Researcher: The target is a DUF4783 domain-containing protein from Bacteroidales, possibly a single domain of it, and the binder is a nanobody. Both are numbered sequentially, without an antibody numbering scheme.

Target: MYNFLKITCLLLPLLVCGRLSAQSQNPERLDVFTPISKYIVSGDAECLSAWFDENLDLSVIAQEGNASRNQAKRIIKAFFSSYTPRDFTITHTAEKANMKYALGNLSAGGENFTVTIFITTKGDGYKIQQFKIEKM

Starting nanobody: QVQLVESGGGLVQAGGSLRLSCGASGTIFSIIFMGWYRQASGKQRELVASILSDGNMKYADSVKGRFTISRDNAKNTVYLQMNSLKPEDTAVYYCKALELKGRRINSYWGQGTQVTVSS

Folding the sequences together gives this model.
Amino acid sequence: MYNFLKITCLLLPLLVCGRLSAQSQNPERLDVFTPISKYIVSGDAECLSAWFDENLDLSVIAQEGNASRNQAKRIIKAFFSSYTPRDFTITHTAEKANMKYALGNLSAGGENFTVTIFITTKGDGYKIQQFKIEKM
Amino acid sequence: QVQLVESGGGLVQAGGSLRLSCGASGTIFSIIFMGWYRQASGKQRELVASILSDGNMKYADSVKGRFTISRDNAKNTVYLQMNSLKPEDTAVYYCKALELKGRRINSYWGQGTQVTVSS
Repeated sequence: MYNFLKITCLLLPLLVCGRLSAQSQNPERLDVFTPISKYIVSGDAECLSAWFDENLDLSVIAQEGNASRNQAKRIIKAFFSSYTPRDFTITHTAEKANMKYALGNLSAGGENFTVTIFITTKGDGYKIQQFKIEKM
Repeated sequence: QVQLVESGGGLVQAGGSLRLSCGASGTIFSIIFMGWYRQASGKQRELVASILSDGNMKYADSVKGRFTISRDNAKNTVYLQMNSLKPEDTAVYYCKALELKGRRINSYWGQGTQVTVSS
């Protein structure tokens, strides 16, 4: 059972969030926001949370605070259950030093949201340090 | 801390023009995004135009070619020039800014300015 990665593809051990050792399913390019966007629009809190740092700044509508990855997964899953994603479009991305961020528009549950995703380099990969869903 | 104040709204006839201003207090180097949103009565708020700190600009399809976003770093202000206004542009217009402070992005909204376009 795959969630693609790549349509492609995929694979591997028990977890098929599409970032395992053989990441070839989109041969044209890979960037960190492409898979994250796919998980947001598909409402896949499990695969999305694999990008969360162990603790992150989470803000969902009126509720914000520091959350563990597992707490954030549960909160995001509840959000996707209440607001089924229909469309997600990244409008801006940027980099500064070891930081990347993206701003996007999410259409979910008949409502519109702005999404802010802040990622930093951690070890040899990228982890989400801040994830914000704000009612537009 | 950033505070946003919008101005320049008003009543205008279709085909006319208005220029909205959004003054931001705070350090210029910490603002990474400024944008204009609008909310018509009974509708959801939508992005109209935005500008990044590097000058990259984006527009909603409904306003392309009629609206222009710009930024004056010396005045710490963002503008929305609205030309060829239509009745469907009637809305409250809100300014939004994102601040990068250390390792955190903070979001700020202005209070809004009414734009009314009469037939």

What is the site like?

Modeller: It consists mostly of strands. The target presents H92, Y101, L103, T116 and F118, along with charged D57, K96 and E134 and the terminal M136. All structures and binding outcomes here are computed by a prediction model, not measured. Each candidate is made from, and compared with, the best design so far, which we call the template.

Researcher: In the binder's CDR1, F33 packs against target H92 and L103. What does F33W do?

Modeller: Predicted binding is weaker. Tryptophan touches the same residues, so the contacts don't explain the loss, though its larger ring may fit less comfortably.

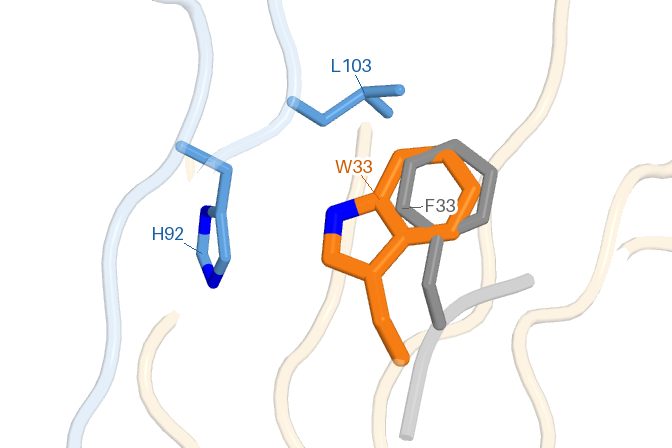
F33W beside target H92 and L103, with the old side chain gray, the new one orange and target residues blue. These views use one predicted model apiece and draw its polar contacts as dashes; the text follows the consensus of the predictions, so the two can differ.

Researcher: How about L52F+S107N? L52, in CDR2, rests against target H92, and S107, in CDR3, hydrogen-bonds to target E134.

Modeller: The pair is predicted to be highly damaging, and the nanobody has no reliable placement on the target. Phenylalanine might crowd H92, or asparagine might spoil the bond to E134, but the effects can't be separated.

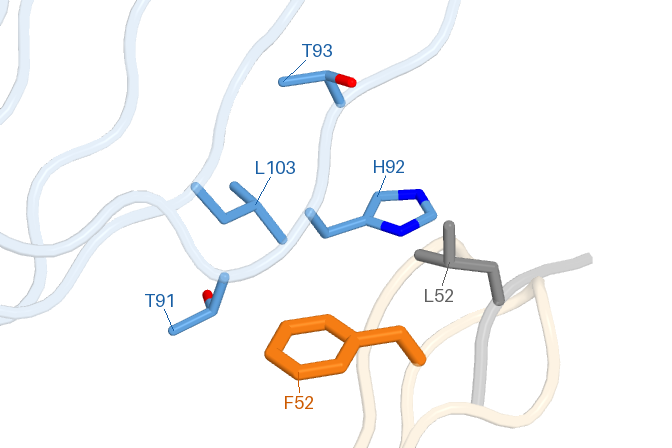
L52F with target T91, H92, T93 and L103.

Researcher: M57 in CDR2 has no consistent contact with the target. Does M57T matter?

Modeller: It is predicted to be neutral. Threonine makes no lasting contact either, which probably explains the indifference. Elsewhere, binder R104 comes near the similarly charged target K132, at no evident cost.

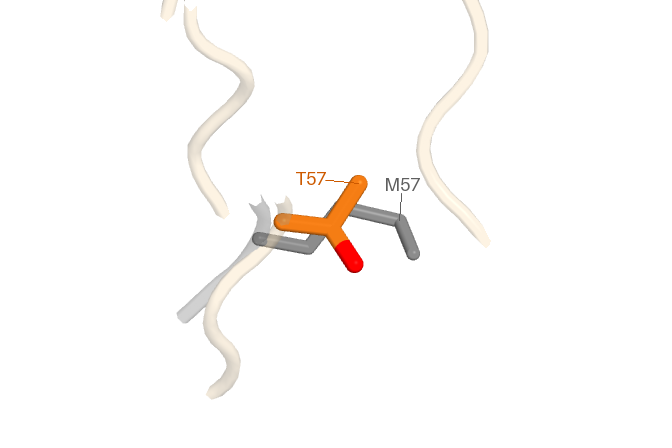
M57T, with no target residue close enough to draw.

Researcher: I105 in CDR3 lies against target Y101, T116 and F118, and its backbone hydrogen-bonds to Q130. What happens with I105T?

Modeller: Predicted binding is much weaker, and the model can't settle on a complex. Threonine keeps the branched shape but is smaller and more polar, so this aromatic patch probably needs a substantial hydrophobic partner.

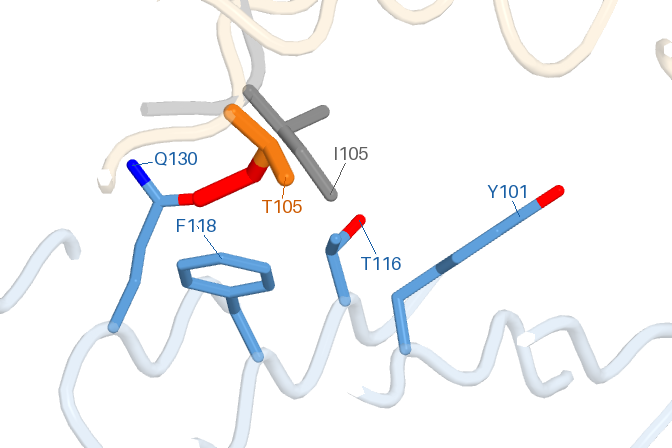
I105T with target Y101, T116, F118 and Q130.

Researcher: Take N56Q+S107R. N56 in CDR2 has no stable target contact, while S107 has its hydrogen bond to target E134.

Modeller: This candidate is predicted to be strongly deleterious, with no trustworthy bound arrangement. Arginine could pair with glutamate in principle, but it is long, and target K132 is nearby. Both candidates that replace S107 fare badly, hinting that a small residue suits it, although each carries another mutation.

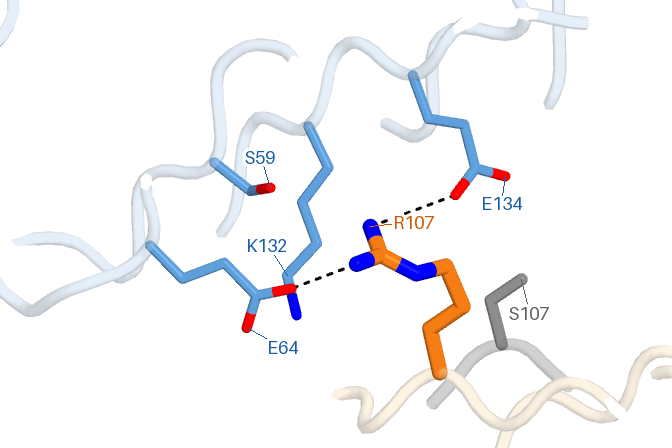
S107R with target S59, E64, K132 and E134.

Researcher: L100 in CDR3 leans on target F118. What about its isomer, L100I?

Modeller: That is predicted to be deleterious. Isoleucine doesn't maintain contact with the target. Branching closer to the backbone may keep it from reaching F118, despite its similar hydrophobicity.

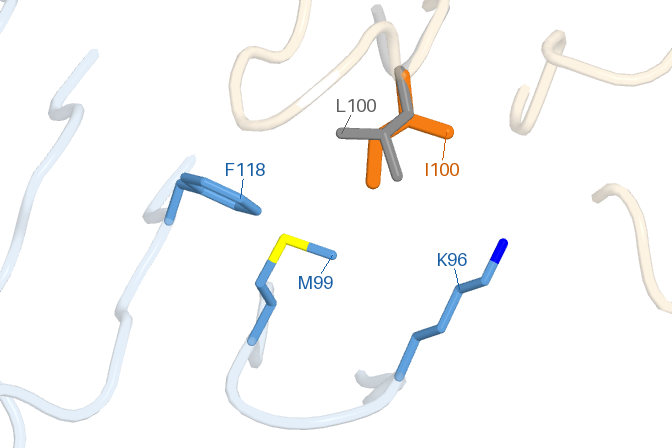
L100I with target K96, M99 and F118.

Researcher: And R104S+I105P? In CDR3, R104 forms a salt bridge with target D57, and I105 has its hydrophobic patch and backbone bond to target Q130.

Modeller: Predicted binding is far weaker, and the docking becomes uncertain. Serine can't form a salt bridge, while proline lacks a backbone NH and constrains the loop. Either could be responsible.

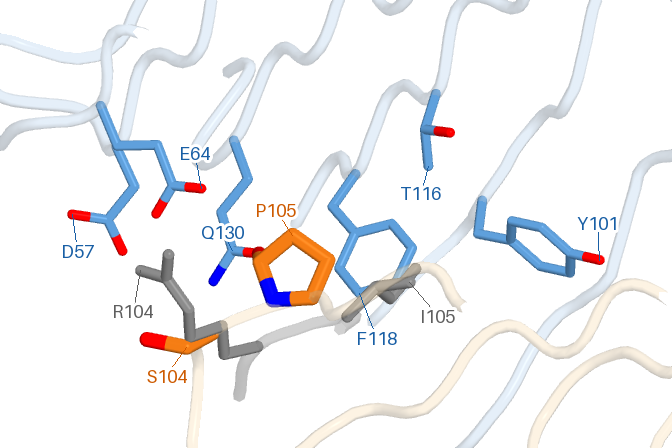
R104S+I105P with target D57, E64, Y101, T116, F118 and Q130.

Researcher: Back at L100, which contacts target F118, how does L100Y fare?

Modeller: It is predicted to be tolerated, with no clear gain, so the template is still the starting design. Tyrosine touches target M99 as well as F118, and the backbone of binder I32 gains a hydrogen bond to target Y101. Reaching the target seems to matter more here than being aliphatic or aromatic.

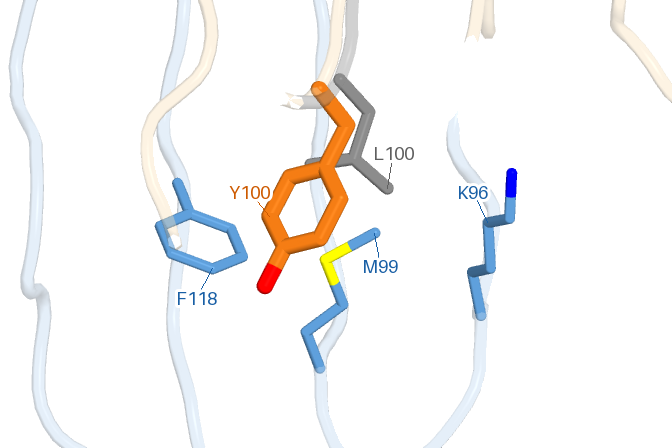
L100Y with target K96, M99 and F118.

Researcher: What does L52G do, given that the leucine packs against target H92?

Modeller: Predicted binding is much stronger, and this becomes the template. The glycine backbone hydrogen-bonds to H92. Binder S50 now packs against H92, S53 bonds to target Y101, and K58 trades its hydrogen bond to the backbone of target T91 for packing on that residue. Removing the side chain probably lets CDR2 settle closer to the strand. That would also fit the poor result of the candidate containing L52F.

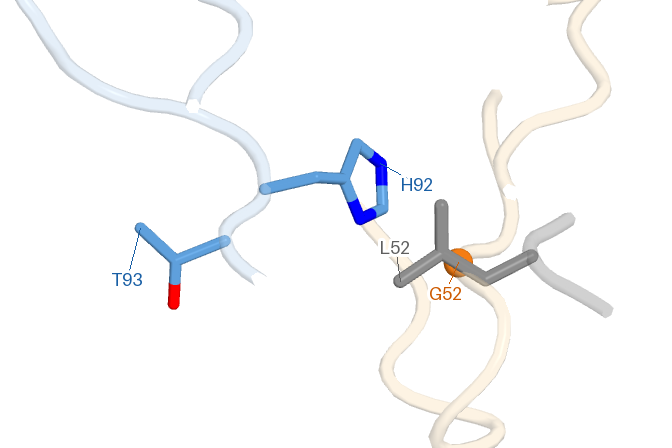
L52G with target H92 and T93.

Researcher: Now S30E+N56S. In this template, S30 in CDR1 only grazes target K96, and N56 just brushes target T91 and H92.

Modeller: The combination is predicted to be beneficial, and both mutations join the template. E30 forms a salt bridge with target K96, and S56 hydrogen-bonds to H92. Marginal contacts become specific polar ones, which plausibly explains the gain, but neither mutation can be credited alone.

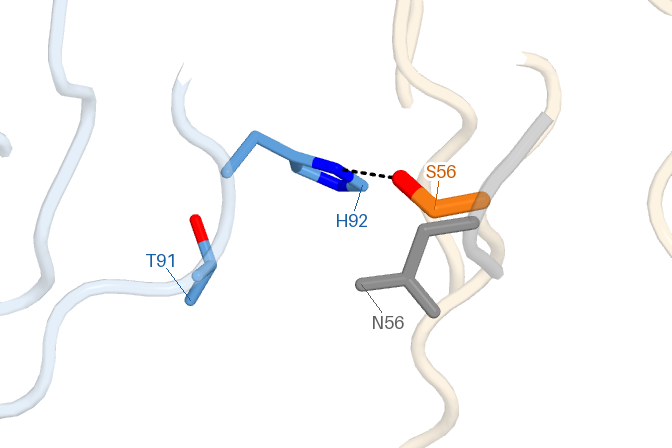
N56S with target T91 and H92.

Researcher: L98 in CDR3 sits against target L103. What comes of L98W?

Modeller: It is predicted to be advantageous and is carried forward. Tryptophan keeps L103, extends over target T114 and hydrogen-bonds to T116. Binder F33 also gains packing with target T93, A94 and Y101. In exchange, binder Y37 and K96 lose their contacts with T114, and binder R45 loses a backbone bond to target N112. A broad ring with an NH donor seems well suited to this mixture of leucine and threonines.

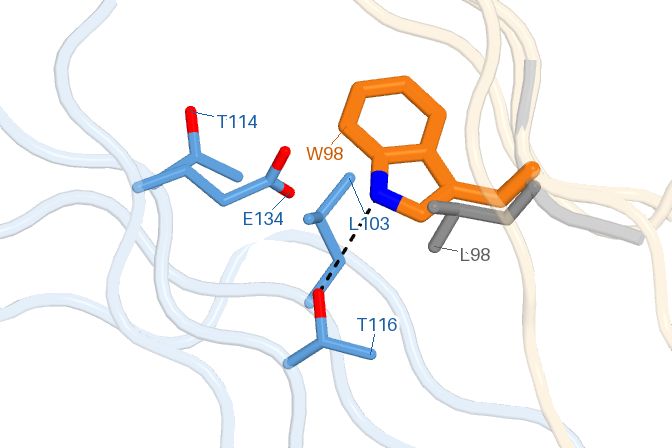
L98W with target L103, T114, T116 and E134.

Researcher: Consider S50T+R104K. S50 in CDR2 packs against target H92 and hydrogen-bonds to it through backbone and side chain. R104 pairs with target D57.

Modeller: Predicted binding is essentially unchanged, so the template stays. Both replacements preserve those contacts, presumably because the hydroxyl and the positive charge survive. Additional hydrogen bonds, from binder Q44 to target E111 and binder S107 to target K132, bring no clear benefit.

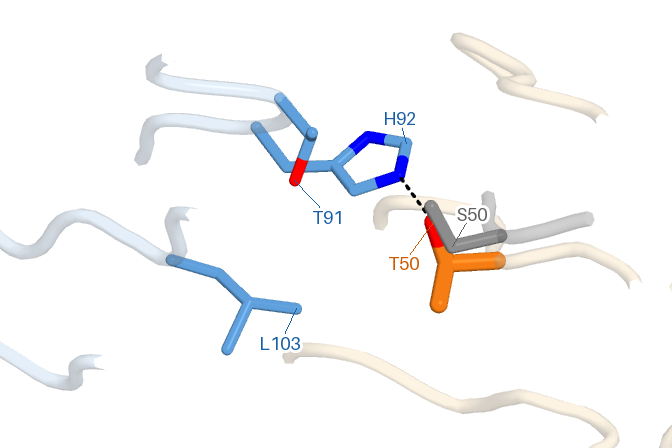
S50T with target T91, H92 and L103.

Researcher: What about S50Q+L100E? S50 has those bonds to target H92, and L100 now rests on target Y101.

Modeller: Together they are predicted to be very damaging. Q50 keeps the packing and backbone bond with H92, but its side chain bonds to target T91 instead. E100 still touches Y101 and adds a salt bridge to target K96. Meanwhile, binder W98 loses target T114, and binder S107 loses its bond to target E134. The longer glutamine or the new charge may shift the interface, and the added salt bridge doesn't compensate.

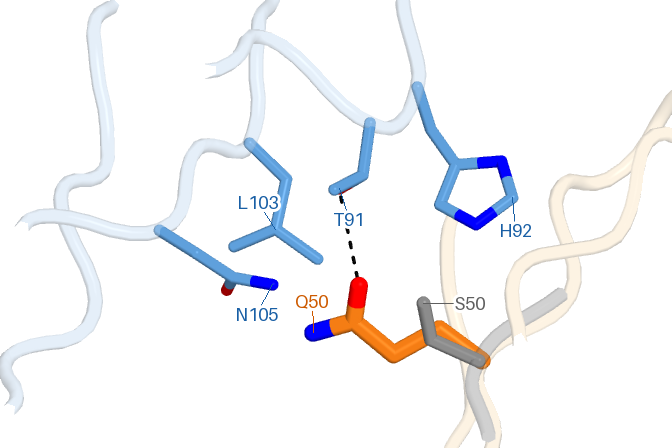
S50Q with target T91, H92, L103 and N105.

Researcher: How does S50L+R103V compare? S50 engages target H92, and binder R103, in CDR3, now lies along target M99 and F118.

Modeller: Here predicted binding is far weaker. L50 packs against target H92 and L103 without the hydrogen bonds, and V103 retains only F118. Binder F33 loses target A102, and W98 loses both T114 and T116. As with glutamine, a larger residue at 50 may push the surfaces apart, though the shorter side chain at 103 could also be to blame.

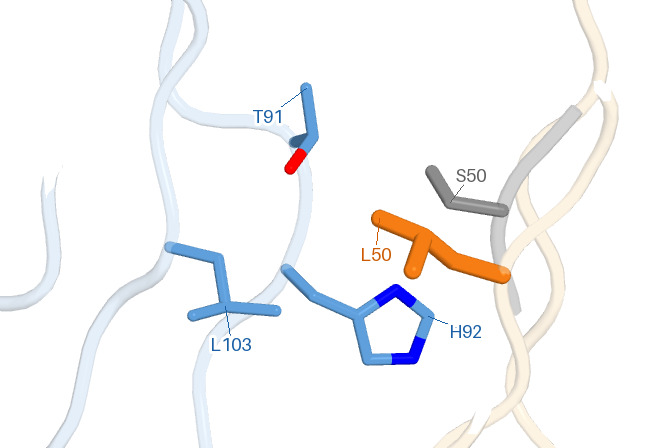
S50L with target T91, H92 and L103.

Researcher: And R104K alone, where the arginine forms a salt bridge with target D57?

Modeller: It is predicted to be neutral and isn't adopted. Lysine keeps the salt bridge, suggesting that either positive side chain serves.

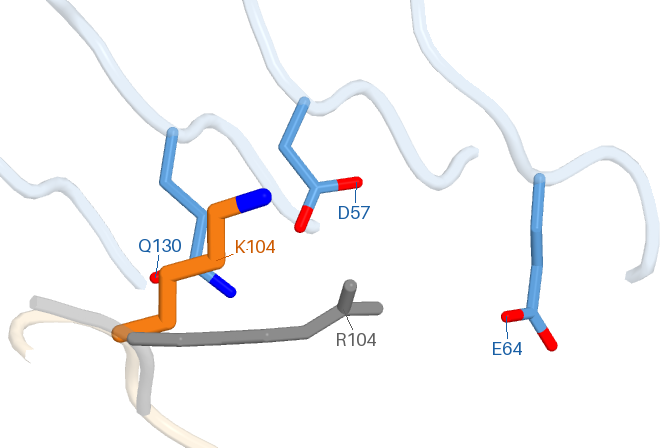
R104K with target D57, E64 and Q130.

Researcher: Which design comes out best overall?

Modeller: The one carrying S30E+L52G+N56S+L98W. Its predicted binding is much stronger than the starting nanobody's, and its interface is modelled with confidence.

Final nanobody: QVQLVESGGGLVQAGGSLRLSCGASGTIFEIIFMGWYRQASGKQRELVASIGSDGSMKYADSVKGRFTISRDNAKNTVYLQMNSLKPEDTAVYYCKAWELKGRRINSYWGQGTQVTVSS

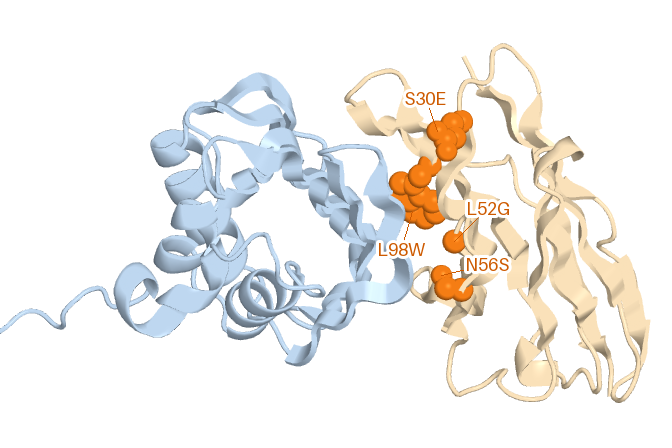
The final complex, with the target pale blue, the binder pale orange and side chains that differ from the start as orange spheres.

Researcher: So what does this target want from a binder?

Modeller: The predictions favor small CDR2 residues that can hydrogen-bond to target H92: glycine at 52, serine or threonine at 50 and, less certainly, serine at 56. They favor hydrophobic cover over target Y101, L103 and the neighboring threonines, supplied by binder F33, W98 and I105, with leucine or tyrosine at 100.

Around that core, the favored design matches charges. Binder position 104 offers arginine or lysine to target D57, binder E30 meets target K96, and binder K96 pairs with target E134, which also bonds to binder S107. The nanobody's framework packs against target M136.

The predictions argue against tryptophan at binder position 33, isoleucine at 100 and threonine at 105. Bulkier residues than those favored at 50, 52 and 107, and proline at 105, also look risky, although that evidence comes only from paired mutations.